The target was a polysaccharide biosynthesis domain-containing protein from Bilateria, possibly a single domain of it. The site comprised a helical face with nonpolar and acidic residues, neighbouring strands, an acidic loop and a short helix near the C terminus.

Target sequence: MEGDGFVSDEARSVAFHLQAPAENYVNDPEVEFLWAMKAVEHAEVHFNLVRSVDPRTLRLTEQDDKMYSTFEASFPDFQLSPLIEDQLKSADAKEKWREWMKPLETEVADFNYATLLRIDAAGDYSENNTLIVPRLEFLVIEVARNRRGFNDGLRGKFPPTAAATA

Starting antibody Fv: VH: QVQLVQSGAEVKKPGSSVKVSCKASGYSLNSLLISWVRQAPGQGLEWIGGIFSLFDVANYNAKFQGRVTITVDKSTTTAYMELSSLRSEDTAVYFCARPLDFFSFVGMAVWGQGTTVTVSS VL: DIQMTQSPSSLSASVGDRVTITCKASQSKIYKFAWYQQKPGKAPKFLIYAADKLASGVPDRFSGSGSGTDFTLTISSLQPEDFATYFCQQVGNGHVTFGQGTKLEIK

Predicted starting complex, target first:
């Protein structure tokens, strides 16, 4: 969305809101809180999806093939499960991911939204198993997880404990 | 198995502050919304604010903006609500509440026992 | 800010009656919607989430419906233990808002 974070480094600044909260950050707590709620909503939709269908058949975007092939070329040693935080969050990793994202920014409308990503693909979303990443990083990692079989065991796991249907 | 245990009743003078604690047991304070709700005698429920601990982001009902701070100490699995510049109309029972799991995050399924705060001279 | 208006504010009914409580939002930008039951001196009890789904342990005589701005809680056959105040709740636009409550008294 629109805000004072739209300067020459607009896409980079927005893509890494949560990485540098004191810089180019929206100062309205309601906006930050709304983005947090949207991230949890997105995670719910995603987790329901990968638990309900064969993940190998999933397409997350129209750009899945392009994202995956460029990801394989750029990140040949990337560990898909469990994630290694330095491969996402170190200064060198952040620069490499930013360069990878640039050609895709115009093709994925929400490319930089704060997005929840499970650390261990065999687990659920929990505080100890969740990272916050830009949407594009989430997308390509989950496409790779789907294609390489890391999500295959999720069918029928982690049913809701707080809610029951009659 | 998830329980929320709140600190005990408080009697405060106008102009002072109160800090109510809410300790979770059974599970960590994951990226769920932890809310504070109050109820004045004979009145309805009023949301004070909430925090997503994973994001370290809090938001507040505009009525309390500038007087309230909500925080979480992840090492002790304890949430705090501090209300400053107390007035007699702040006399209420203060509840913390949370969902049971990550994806029922809007449901206040688990409630603390309540903390009575009385503001009188 | 989304305002939640419940109707009626109070209601008397007999055991076995079908009871309906409504909640109207001032705006349709609601992300999640829930109902709570509160008995005197107790913390609220989670009753309905996502507008129409029963919380764990809630009897199936309770049901919820609605979308957009209009939401309904129904008790199909009122029981003596259903005497309570009922609150609707929305989450949206970064805020949580409760309705003012509906006090249900059993004749």
């Amino acid at each position: 969305m629109e805000g004072d974070g739209f300067v020459s480094d607009e896409a980079r600044s927005v893509a890494f809101h949560l990485q540098a909260p004191a810089e180019n950050y929206v100062n309205d707590p309601e906006v930050e809180f709304l983005w947090a709620m949207k991230a949890v909503e997105h995670a719910e939709v995603h987790f329901n999806l990968v638990r309900s269908v064969d993940p190998r058949t999933l397409r997350l975007t129209e750009q899945d093939d392009k994202m995956y092939s460029t990801f394989e070329a750029s990140f040949p040693d990337f560990q898909l499960s469990p994630l290694i935080e330095d491969q996402l969050k170190s200064a060198d990793a952040k620069e490499k991911w930013r360069e990878w994202m640039k050609p895709l920014e115009t093709e994925v409308a929400d490319f930089n939204y704060a997005t929840l990503l499970r650390i261990d693909a065999a687990g659920d979303y929990s505080e100890n198993n969740t990272l916050i990443v830009p949407r594009l990083e989430f997308l390509v990692i989950e496409v790779a997880r789907n294609r390489r079989g890391f999500n295959d065991g999720l069918r029928g796991k982690f049913p809701p404990t707080a809610a029951a249907t009659a | 198995q998830v329980q929320l245990v709140q600190s005990g009743a408080e009697v405060k003078k106008p102009g002072s502050s109160v800090k109510v604690s809410c300790k979770a047991s059974g599970y960590s304070l994951n990226s769920l919304l932890i809310s504070w709700v109050r109820q004045a005698p004979g009145q309805g429920l009023e949301w004070i604010g909430g925090i997503f601990s994973l994001f370290d982001v809090a938001n507040y009902n505009a009525k309390f903006q500038g007087r309230v701070t909500i925080t979480v100490d992840k090492s002790t699995t304890t949430a705090y609500m501090e209300l400053s510049s107390l007035r007699s109309e702040d006399t209420a029972v203060y509840f913390c509440a949370r969902p049971l799991d990550f994806f029922s995050f809007v449901g206040m399924a688990v409630w603390g026992q309540g903390t009575t705060v009385t503001v009188s001279s | 800010d989304i305002q939640m208006t419940q109707s009626p504010s109070s209601l008397s009914a007999s055991v076995g009656d079908r009871v309906t409580i409504t909640c109207k939002a001032s705006q349709s930008k609601i992300y999640k919607f829930a109902w709570y039951q509160q008995k005197p001196g107790k913390a609220p009890k989670f009753l309905i989430y996502a507008a129409d789904k029963l919380a764990s342990g809630v009897p199936d005589r309770f049901s919820g419906s609605g979308s957009g701005t209009d939401f309904t809680l129904t008790i199909s056959s009122l029981q003596p233990e259903d005497f309570a105040t009922y609150f609707c709740q929305q989450v949206g636009n970064g805020h949580v808002t409760f309705g003012q409550g509906t006090k249900l008294e059993i004749k």

All structures and changes in binding were computed, not measured. Numbering ran sequentially along each chain, with antibody residues marked heavy or light. Each design was compared with the parent sequence, the best design up to that point.

The heavy L54S, N59V and D101H variant was predicted to bind more weakly than the parent sequence. In the parent, heavy L54 touched target T130, heavy N59 lay against target E30 and F33, and heavy D101 hydrogen-bonded to target T161. The variant could not be placed reliably, leaving the cause unresolved.

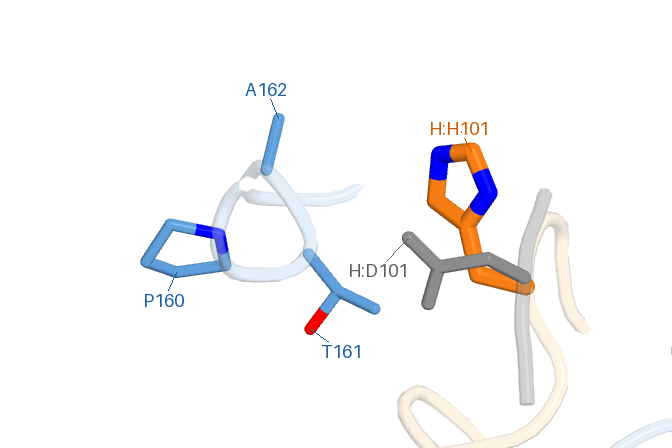
Heavy D101H near target P160, T161 and A162, with the old side chain gray, the new one orange and target residues blue. Dashes in these pictures mark polar contacts in a single prediction; a bond that most other predictions lack is treated as absent in the text.

Heavy V57E and F103I, when placed in the parent sequence, sharply reduced predicted binding. Heavy V57 had contacted target E32 and F33, and heavy F103 target A43, E44, F47 and Y125. No dependable pose emerged, but charge repulsion near target E32 and loss of the aromatic ring were plausible costs.

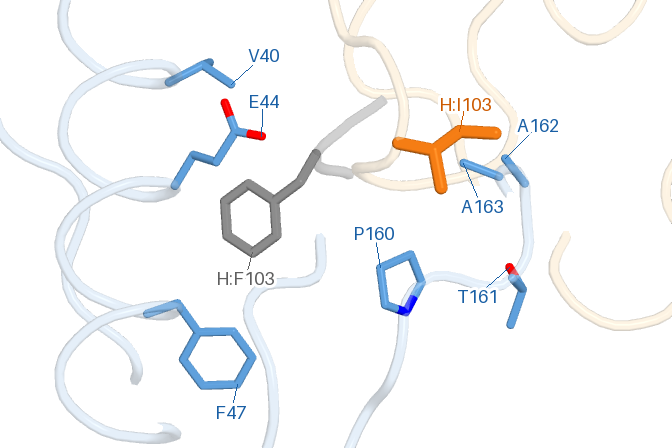
Heavy F103I, overlaid on the parent pose, near target V40, E44 and F47.

Binding was evaluated for heavy L54Y with light K32V and was predicted to suffer. The pair enlarged the side chain beside target T130 and removed the light-chain lysine that formed a salt bridge with target E44. Either could have mattered, and the new geometry was uncertain.

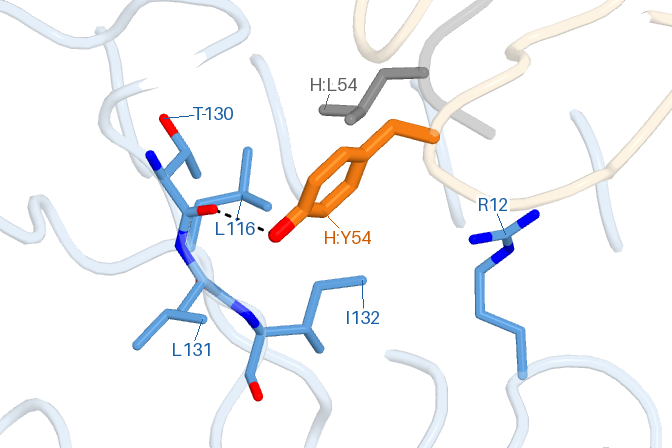
Heavy L54Y near target L116, T130 and I132.

Scoring heavy F52S with F105L suggested poorer predicted binding. Heavy F52 had covered target F33, A36 and M37, whereas serine only grazed F33. Leucine did not maintain the contacts of heavy F105 with target M37 and V40. Reduced burial of this nonpolar face probably accounted for the decline.

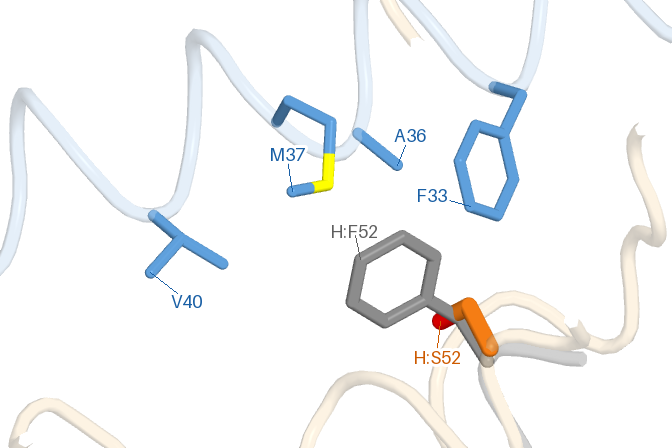
Heavy F52S near target F33, A36, M37 and V40.

The next design, heavy F52N with F55W, greatly weakened computed binding and lacked a reliable pose. Heavy F55 had nestled among target A36, A39, L116 and I132. Tryptophan may have fitted that space poorly, while asparagine at heavy 52 offered a polar amide to a hydrophobic surface.

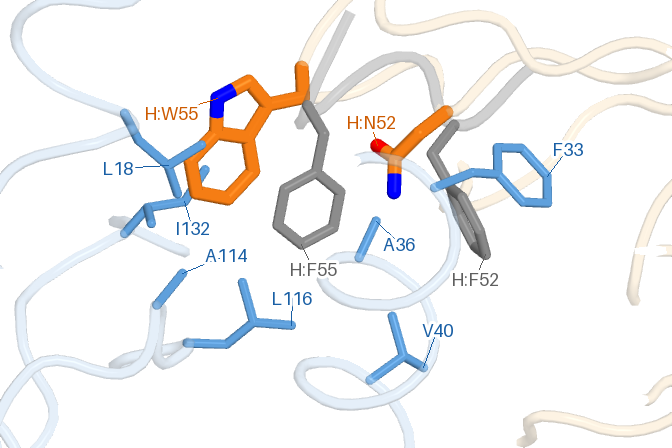
Heavy F55W and F52N, overlaid on the parent pose, near target F33, A36, L116 and I132.

The heavy F52R, F55Y and N59L mutant was classified as strongly reducing predicted affinity. Heavy F52 and N59 had both contacted target F33, and heavy F55 had bridged helix and strands. The new contacts were unresolved, although burying a charge or a hydroxyl in these nonpolar surroundings could have been costly.

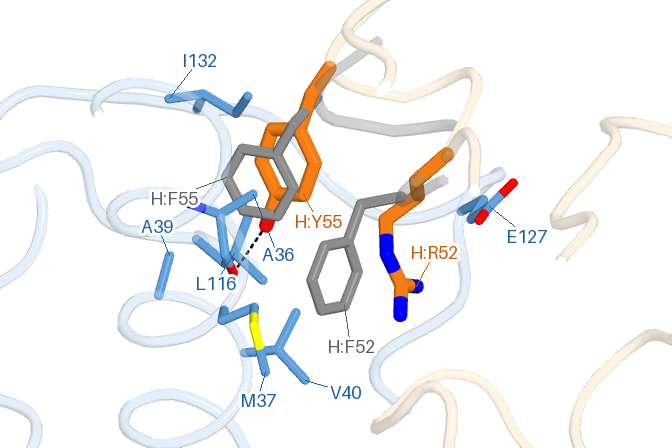
Heavy F55Y and F52R near target A36, M37, L116 and I132.

The variant with heavy F55D and light V91T was a weaker predicted binder than the parent sequence. Both replacements added polarity at hydrophobic contacts, the first beside target L116 and I132, the second beside target M37. Polar groups resist leaving water, but no trustworthy pose was available to support that explanation.

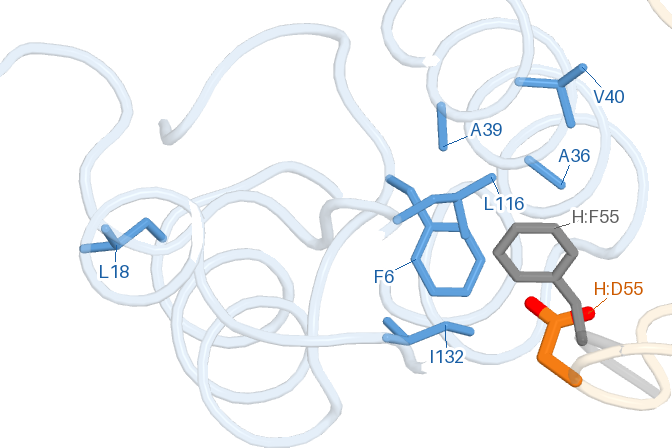
Heavy F55D near target A36, A39, L116 and I132.

Heavy L29Y and F102K, introduced together, left predicted binding about where it was and were not retained. Heavy 29 only brushed target E127 with either side chain. Heavy K102 lost the phenylalanine's contact with target L116, kept target Y125 and S126, and formed a salt bridge with target D124. That bridge, with a new hydrogen bond from light Y31 to target E41, may have offset the lost packing.

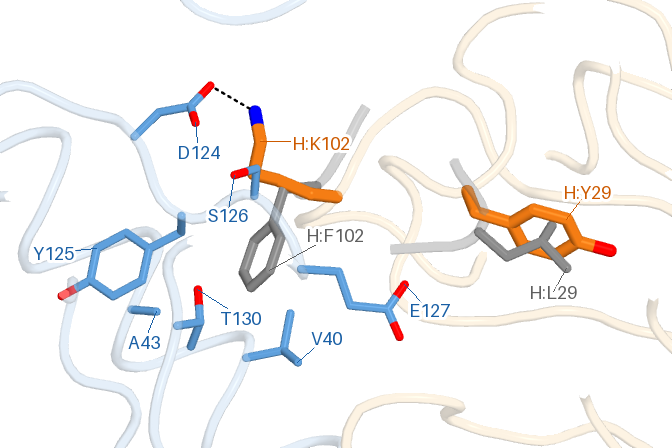
Heavy F102K and L29Y near target D124, Y125, S126 and E127.

Binding was evaluated for heavy G50K, F52M and S53R, which together improved the prediction greatly, and this design became the parent sequence. Heavy K50 rested on target F33, which glycine had scarcely reached. Heavy M52, flexible and nonpolar, preserved the contacts with target F33, A36 and M37. Heavy R53 turned a marginal contact with target E127 into a salt bridge. Elsewhere, heavy N30 gained a hydrogen bond to the target Y125 backbone and contact with target S126, and light Y31 hydrogen-bonded to target E41. No single replacement could be credited.

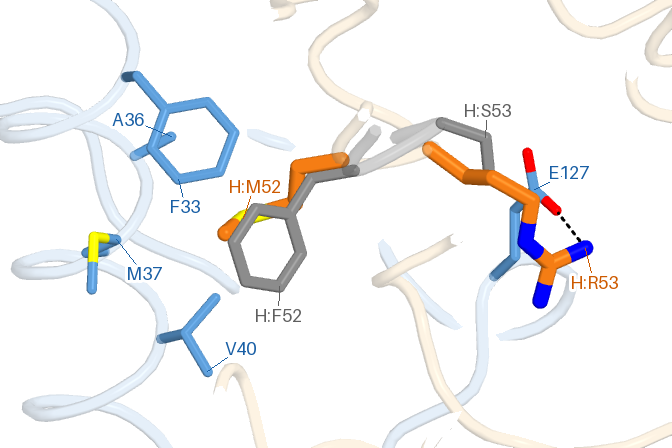
Heavy F52M and S53R near target F33, A36, M37 and E127.

Scoring heavy F103Y with light S56D indicated far poorer predicted binding, without a reliable pose. Heavy F103 had been surrounded by target V40, A43, E44, F47 and Y125, while light S56 merely skimmed target T165 and A166. An ill-fitting hydroxyl seemed the likelier cause, though it was not tested alone.

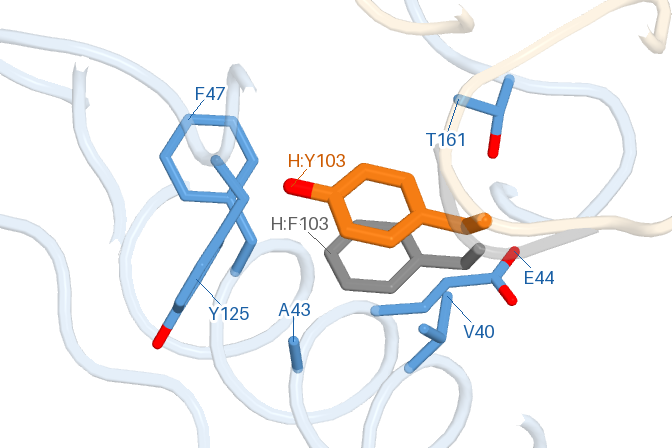
Heavy F103Y near target V40, A43, E44, F47 and Y125.

Another design combined heavy L32V and F103L with light N93M, and modelled binding fell steeply. Heavy 32 exchanged target E127 for V40, heavy 103 lost target V40 but kept its other partners, and light 93, previously without a stable partner, reached target L34. Heavy N30 lost its hydrogen bond, heavy F55 its contact with target V40, and heavy F102 its contact with target L116, suggesting a wider loosening.

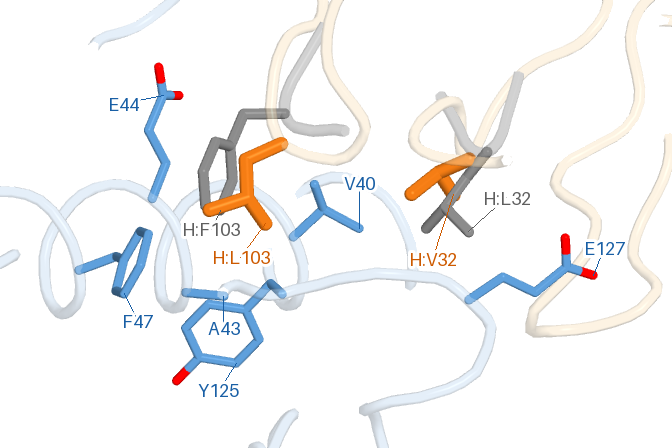
Heavy F103L and L32V near target V40, F47, Y125 and E127.

The mutant carrying heavy R53S and light V96W was classified as enhancing predicted affinity and became the parent sequence. The restored serine hydrogen-bonded to target E127 in place of the salt bridge, while light 96 made no persistent target contact before or after. Light N93 gained packing against target F33 and L34 and a hydrogen bond to the target E30 backbone. Heavy M52 lost target M37, and light H95 lost its hydrogen bond to target E30. The replaced residues' own contacts did not explain the gain.

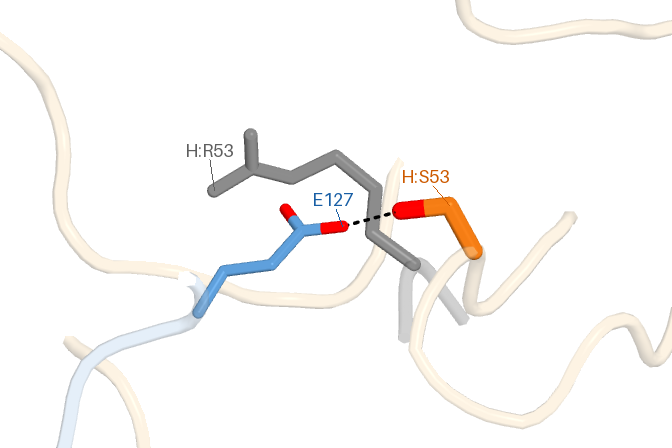
Heavy R53S beside target E127.

The heavy F103Y and F105I variant was predicted to be a much weaker binder than the parent sequence. Both rings had touched target V40, with heavy F103 extending to target F47 and Y125 and heavy F105 to target M37. The pose was uncertain, but an added hydroxyl and a branched side chain may have disturbed this shared packing.

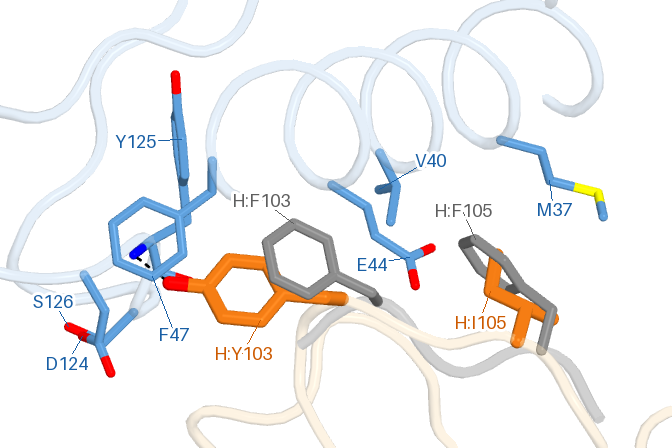
Heavy F103Y and F105I near target M37, V40, F47 and Y125.

Heavy K50G and light Y31K, when placed in the parent sequence, shifted predicted binding favorably and were carried forward. Heavy G50 retained only a glancing contact with target F33, and light K31 gave up the tyrosine's packing against target M37. Heavy M52 regained target M37, heavy L54 reached target L116, and heavy N59 met target E30. Heavy L32 and L33 lost target E127 and F33, respectively, and light N93 lost its hydrogen bond. Since both replacements shed direct contacts, the benefit may have come from resettling of the interface.

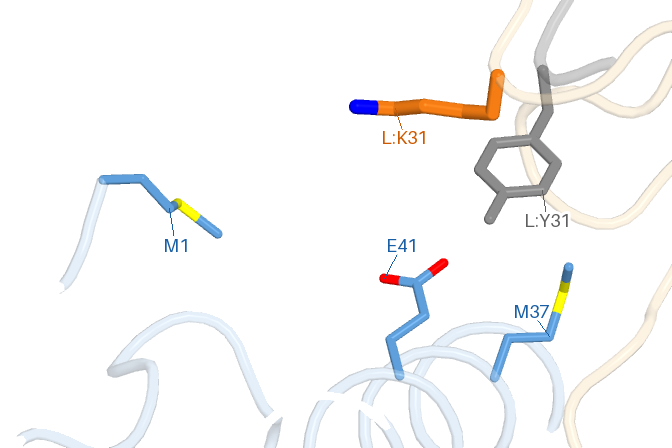
Light Y31K near target M1, M37 and E41.

Binding was evaluated for heavy F55H with V57G, which were predicted to impair it severely. Heavy F55 had contacted target W35, A36, A39, V40, L116 and I132, and heavy V57 target E32 and F33. No secure pose was obtained, but a smaller polar ring and a missing side chain probably sacrificed hydrophobic packing.

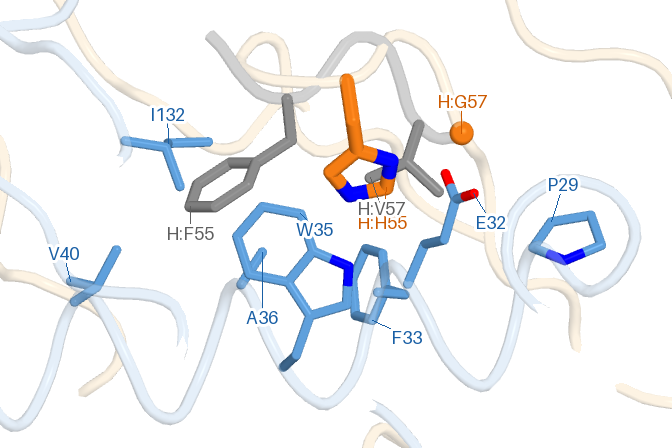
Heavy F55H and V57G near target E32, F33, W35, A36 and I132.

Scoring heavy F103L with light V91L pointed to poorer predicted binding. Light L91 sat against target M37, which valine had only brushed, but heavy L103 no longer reached target F47. Heavy D101 gained hydrogen bonds to target T161, whereas heavy N30 and L54 lost theirs to target Y125 and E127. Losses at the aromatic contact and the loop may have outweighed the gains.

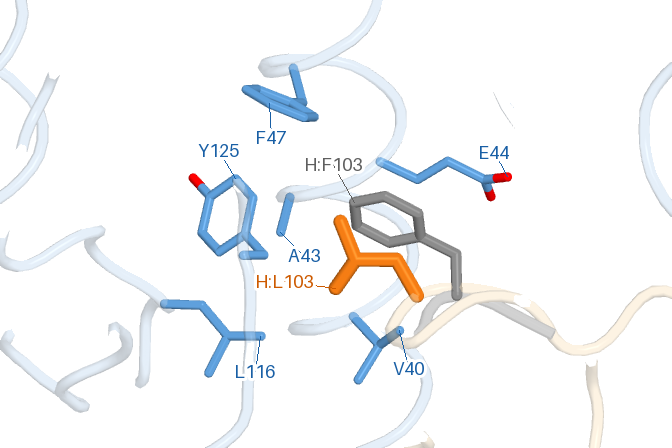
Heavy F103L near target V40, A43, E44, F47 and Y125.

The best design overall differed from the start by heavy F52M, light Y31K and light V96W. It was predicted to bind far better than the start, with a confidently modelled interface.

Final sequence: VH: QVQLVQSGAEVKKPGSSVKVSCKASGYSLNSLLISWVRQAPGQGLEWIGGIMSLFDVANYNAKFQGRVTITVDKSTTTAYMELSSLRSEDTAVYFCARPLDFFSFVGMAVWGQGTTVTVSS VL: DIQMTQSPSSLSASVGDRVTITCKASQSKIKKFAWYQQKPGKAPKFLIYAADKLASGVPDRFSGSGSGTDFTLTISSLQPEDFATYFCQQVGNGHWTFGQGTKLEIK

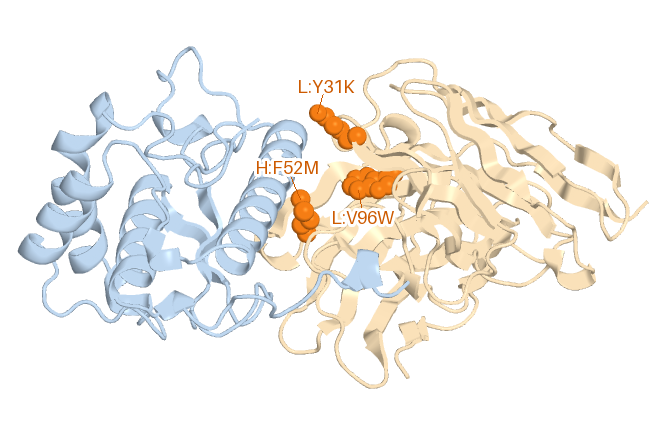
The final complex, with the target pale blue, the antibody pale orange and side chains differing from the start as orange spheres.

Overall, the predictions favored nonpolar coverage of the target helix, with phenylalanine at heavy 55 between helix and strands and at heavy 103 beside target F47 and Y125. Every design replacing either ring fared worse, even with another aromatic residue, although each also carried other replacements. Heavy M52, L54, V57 and F105 extended this surface, as did light W96, which lay against target F33 and M37 in the final model.

Around that core, the favored design used polar partners: heavy N30 for the target Y125 backbone, heavy S53 and K74 for target E127, and light H95 for target E30. Heavy 102, beside the acidic loop, appeared to accept phenylalanine or lysine, and positive charge was not required at heavy 50 or 53. The predictions argued against polar or charged residues at heavy 52, 55 and 57, smaller aliphatic residues at heavy 103 and 105, and an added hydroxyl on heavy F55 or F103.